A phenylalanine sits on a loop of the target, a putative pre-16S rRNA nuclease from Bacteroidota, beside helices that carry both nonpolar and charged side chains. The binder facing this site is a nanobody, numbered sequentially along its chain, as the target is. Every structure here is a model, and every statement about binding is a computed prediction, not a measurement.

The target sequence: MTGGRTIGIDFGTKRVGLAIADPLNLFSQPVGTYSPDEVVDVLKRLKADEGLALIVIGWPFEEDGSEGKATERVQNYLNRLANLFPKTRFVKHDERYTTHQARELIKAGSKPSLKKSGRGRVDTAAACIILQEYLEDAY

The starting nanobody: QVQLQESGGGLVQAGGSLRLSCKASGITFDFSVMTWYRQAPGKERELVALITRRSRTYTVDSVKGRFTISRDNVQNTVYLEMNNLKPEDTAVYYCNANELVALEQYWGQGTQVTVSS

Computed backbone of the complex, before any changes:
Amino acid sequence: MTGGRTIGIDFGTKRVGLAIADPLNLFSQPVGTYSPDEVVDVLKRLKADEGLALIVIGWPFEEDGSEGKATERVQNYLNRLANLFPKTRFVKHDERYTTHQARELIKAGSKPSLKKSGRGRVDTAAACIILQEYLEDAY
Amino acid sequence: QVQLQESGGGLVQAGGSLRLSCKASGITFDFSVMTWYRQAPGKERELVALITRRSRTYTVDSVKGRFTISRDNVQNTVYLEMNNLKPEDTAVYYCNANELVALEQYWGQGTQVTVSS
């Protein structure tokens, strides 16, 4: 059974981080940071070129495991993507501790940014961590 | 500064064993995917084995059962245990790190493995 590529998403209302798994689903690779609308164009090109089998999207549960405004915003975006990509599978990935740890490491290790790419790196790195955690858990 | 230092290569008789090491510095090692590649003369560099941050491993079919990748996150070192070596395993072996936090890929300088018959 063949499928397309697997994508990781770190959603934000202004900036969305994207990562892609290698064709063997071993490790995540950075794609970039985009607006929510730009992501749709990126995914459409990927689907046309290589297929789009699975989207793993970070799920910002509250610390106690409940859902709130953050998960509601991600759910709305997930619904939009599901309407546009009806054959693509979607997985919600709990990001409470590992993704938070990755963001703290990025902040602690980042040199002061001389350019805007510093913020883009955080979102892309978060997507890479989300996807990598999924790949390690699922395979 | 980032540095990947391979060691443990050398000349060995067919059927012998070697253990390669790659010591990493200047990276967030426990947030890195570590890979061994090799390149024989006149050939393209090829993936040999990979280990994820949580120690899930992948080994190409040609060396499966003979080579084992492992990591030590305290010593920031990845290993390649090579057993039952064959002349076709002769190559320069390279350590590669994909650092998830910095979004950077790093390469070592390589270590020669020569398997004589």

Each step is compared with the baseline, the best design up to that point.

The binder's V33, in CDR1, rests against that phenylalanine, the target's F27. What does a second aromatic ring do, in V33F? It is predicted to be tolerated, with no real gain, so valine stays. F33 also meets F27, and a salt bridge appears between binder E104 and target R121, but the extra bulk seems to add little.

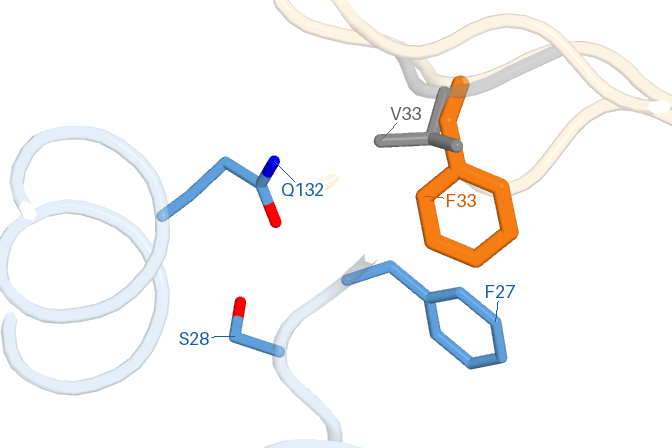
V33F beside target F27, S28 and Q132, with the old side chain gray, the new one orange and the target's residues blue. Here and below, any dashes link polar atoms that lie close in one sampled model; the text counts only contacts that most of the models share.

In CDR2, R54 lies against target E136, hydrogen-bonds to it through the backbone and forms a salt bridge with D137. How does R54F fare? Predicted binding is weaker, and the complex can no longer be modelled reliably. A ring probably makes a poor substitute for a positive charge beside these acids.

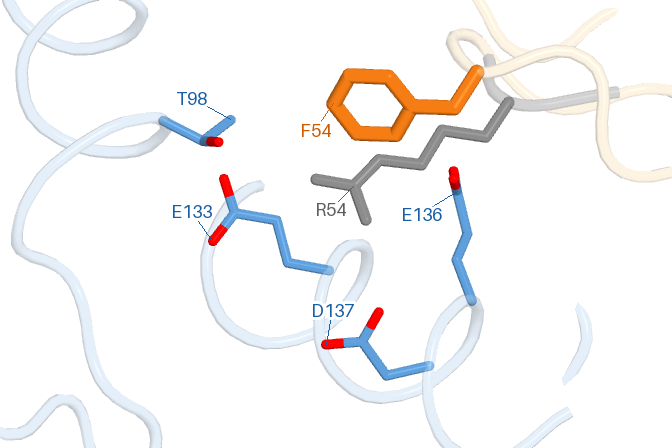
R54F near target T98, E133, E136 and D137.

What happens with N98R, at a CDR3 position that has no consistent contact with the target? Predicted affinity rises, and this becomes the baseline. R98 reaches target F27, although binder L100 loses touch with target I129. The longer side chain may help by covering more of the ring.

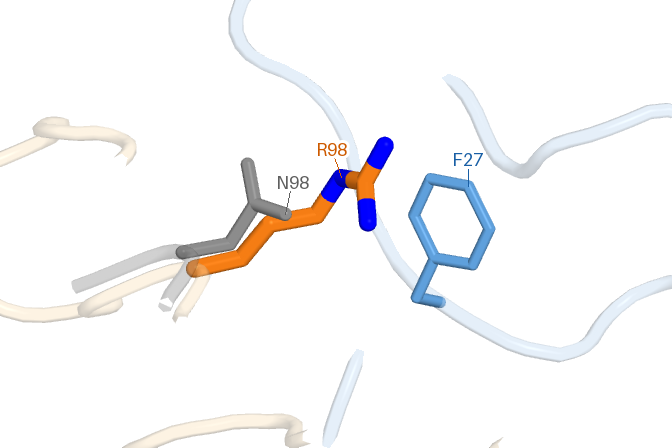
N98R with target F27.

V33 still touches target F27, so what about the longer, polar side chain of V33Q? The calculation disfavors it. Q33 keeps the contact, and binder T52 gains one with F27, but R98 loses its own. Displacing the arginine may be the cost.

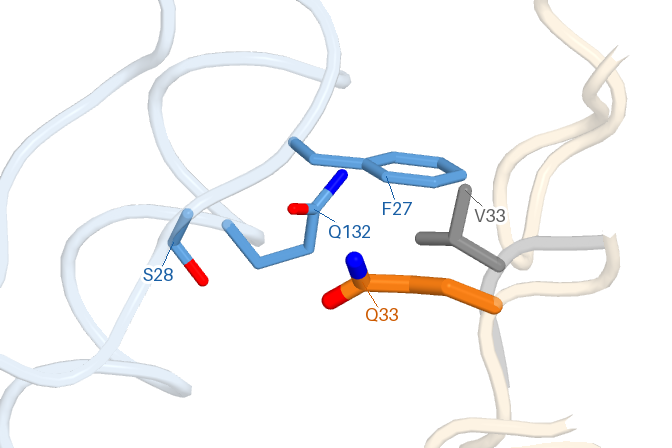
V33Q near target F27, S28 and Q132.

CDR3's V101 nestles against L105 and I106 on a target helix. What follows from V101P? Predicted affinity falls sharply, and no dependable binding arrangement emerges. Proline restricts the backbone and removes its amide hydrogen, which may distort the loop that presents this nonpolar contact.

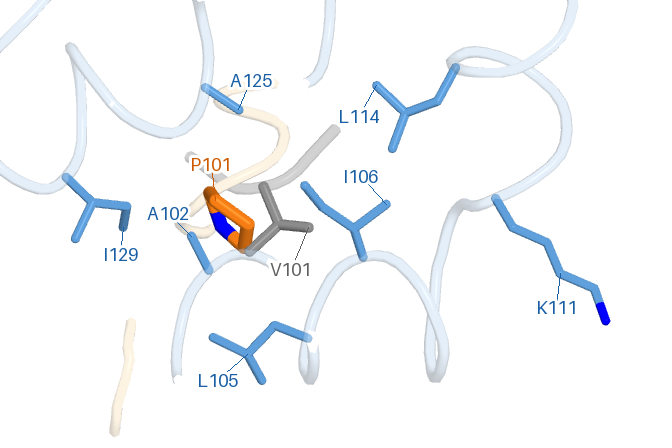
V101P among target A102, L105, I106, K111, L114, A125 and I129.

S55 in CDR2 only grazes target E136. Does the added methyl group of S55T matter? Predicted binding hardly moves, and serine is kept. Threonine is just as peripheral, so the methyl presumably finds nothing to bury itself against.

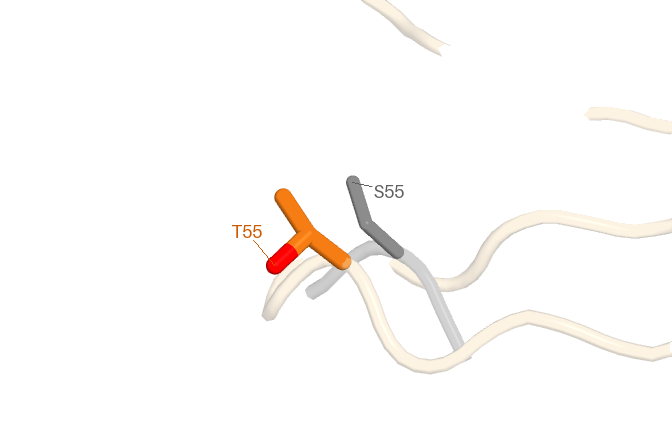
S55T, with no target residue near enough to draw.

How does the interface respond to L50D, where the CDR2 leucine leans on target L26 and F27? The substitution is predicted to be severely damaging, and the nanobody's placement becomes uncertain. A short carboxylate would likely give up water against this greasy patch without finding a partner for its charge.

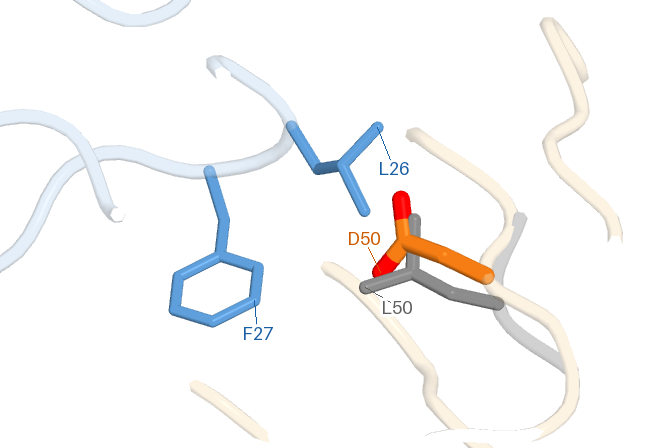
L50D beside target L26 and F27.

The binder's Y58, also in CDR2, sits against target L26. What does Y58D bring? Predicted binding is much weaker. D58 still touches L26, but binder L50 loses target F27. The likely trouble is a charge where a broad, largely nonpolar side chain had covered the loop.

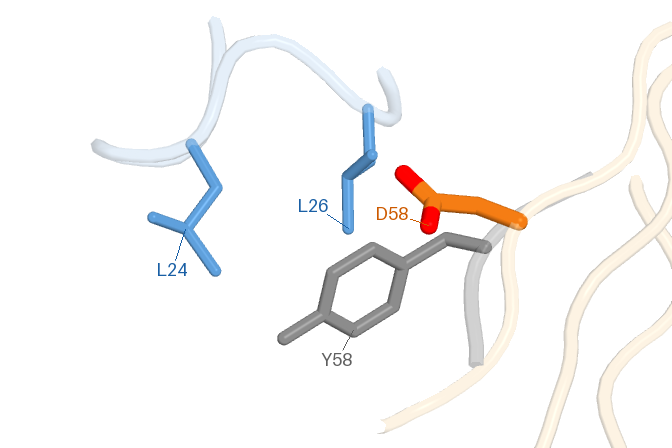
Y58D beside target L24 and L26.

The binder's A102, in CDR3, makes a backbone hydrogen bond to target R121. What comes of trimming it with A102G? Predicted affinity is about level, so alanine remains. Glycine merely brushes target K111, S113, L114 and R121, while binder R54 gains a salt bridge with target E133. The lost bond and the new one may offset each other.

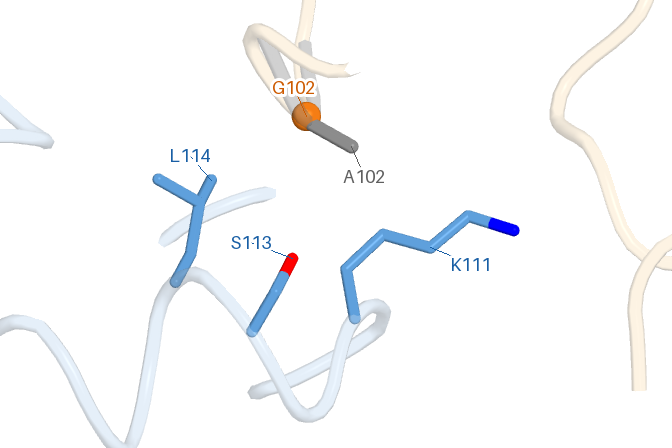
A102G near target K111, S113 and L114.

R53 in CDR2 engages target E136 through a backbone hydrogen bond. What is the effect of R53L? It is favored by the calculation and joins N98R in the baseline. L53 keeps that bond and settles against target Q132, while binder L100 regains target I129. The arginine's charge was apparently dispensable, and leucine seems to fit the helix surface better.

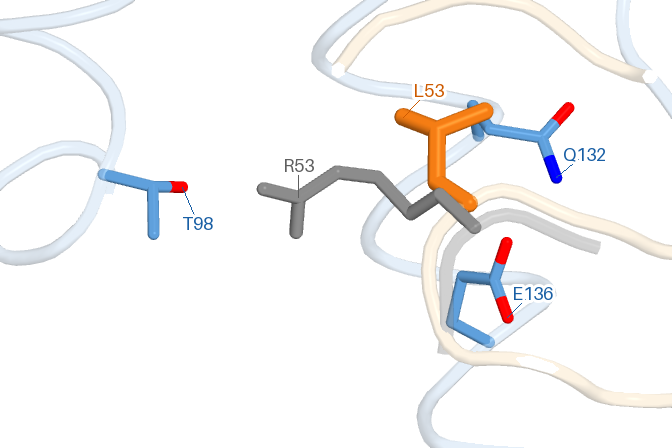
R53L near target T98, Q132 and E136.

What does one more carbon do in V33I, where the binder's valine contacts target F27? Predicted affinity increases, and the substitution is carried forward. I33 spans target F27 and Q132, though binder T52 no longer presses against target E136. Isoleucine keeps valine's branched shape, and its added reach plausibly explains the gain.

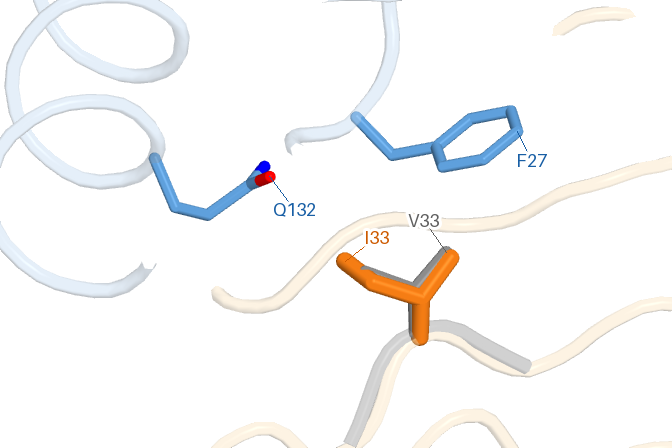
V33I with target F27 and Q132.

R54 still holds target E136 and D137. How does another base compare, in R54K? The exchange is predicted to be neutral, and arginine stays. Lysine reproduces the contacts, salt bridge included. Set beside R54F, this suggests that a flexible, positive side chain matters more than which one it is.

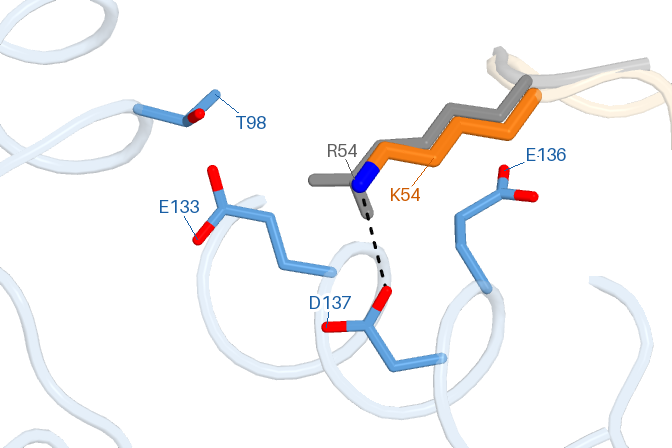
R54K near target T98, E133, E136 and D137.

Y58 now covers target L24 as well as L26. What happens with Y58L? It is predicted to be tolerated, without displacing the baseline. L58 touches only L26, and elsewhere binder I33, R98 and L103 lose target Q132, F27 and C128, respectively. The contacts do not explain why this costs so little, but the contrast with aspartate suggests that nonpolar bulk suffices here.

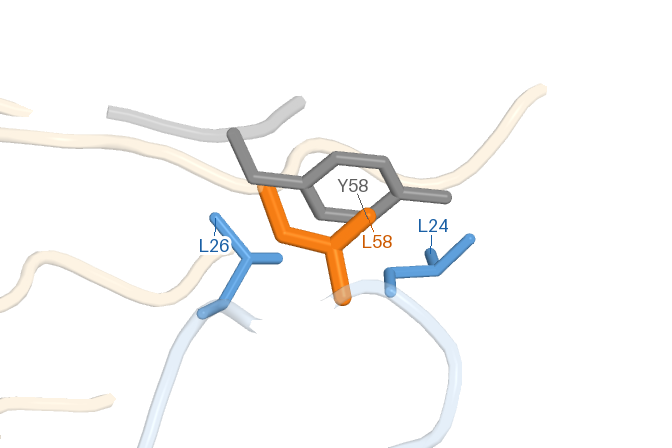
Y58L beside target L24 and L26.

CDR2's R56 hydrogen-bonds to the backbone of target N25 and lies along L26 and Y139. Where does R56M leave the design? Predicted affinity decreases. Methionine retains L26 and Y139, but its side chain cannot donate a hydrogen bond, which is the probable reason.

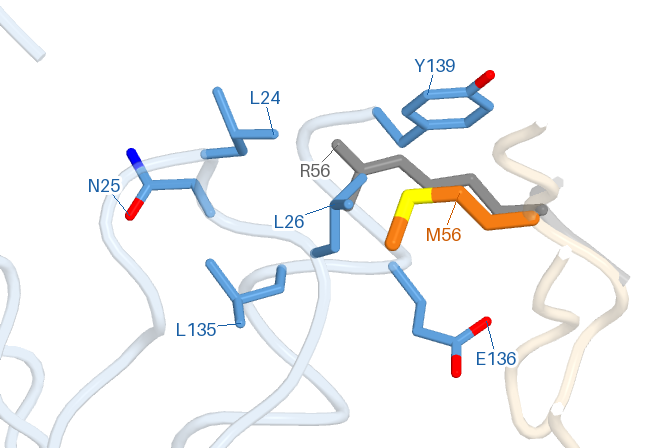
R56M among target L24, N25, L26, L135, E136 and Y139.

With binder I33 touching target F27 and Q132, what does the small amide of I33N do? Predicted binding is essentially unchanged, and isoleucine is retained. N33 stays against F27 and hydrogen-bonds to Q132, while binder L50 picks up target L26 and binder T52 picks up F27. These gains may repay the lost hydrocarbon, so polarity alone is unlikely to explain the glutamine result.

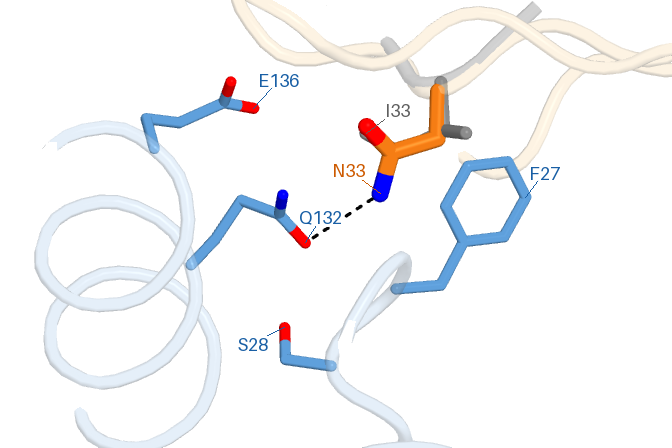
I33N near target F27, S28, Q132 and E136.

The best design overall is V33I+R53L+N98R. Its predicted binding is far stronger than that of the starting nanobody, and its interface is modelled with confidence.

Its sequence: QVQLQESGGGLVQAGGSLRLSCKASGITFDFSIMTWYRQAPGKERELVALITLRSRTYTVDSVKGRFTISRDNVQNTVYLEMNNLKPEDTAVYYCNARELVALEQYWGQGTQVTVSS

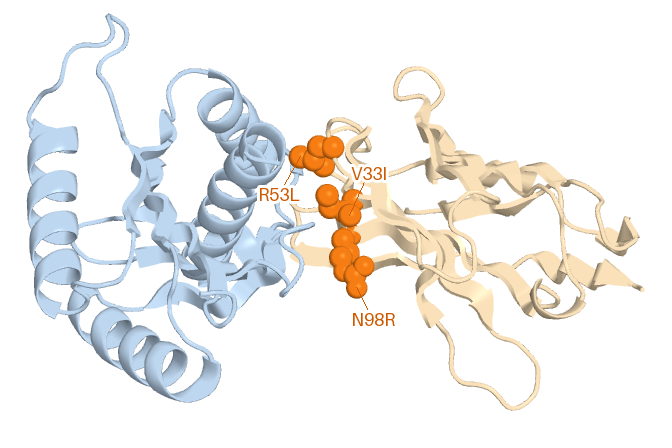
The whole final complex, with the target pale blue, the binder pale orange and the side chains that differ from the start as orange spheres.

What, then, does this target want? Around its loop of L24, L26 and F27, the predictions favor leucine at binder position 50, tyrosine or leucine at 58, and arginines at 98 and 56, the latter bonding to the target's backbone. At binder position 33, they favor a compact residue that meets both target F27 and Q132, whether isoleucine or asparagine.

Along the target's helices, the predictions favor leucine at binder position 53, against Q132, and arginine or lysine at 54, facing E136 and D137. The binder's F31, L100, V101 and L103 supply nonpolar cover, and its T52 and E104 pair with target E136 and R121, though among these only V101 is tested. Binder positions 55 and 102 accept the small changes tried. On the binder, the calculations argue against aspartate at 50 or 58 and proline at 101 most strongly, and also against glutamine at 33, phenylalanine at 54 and methionine at 56.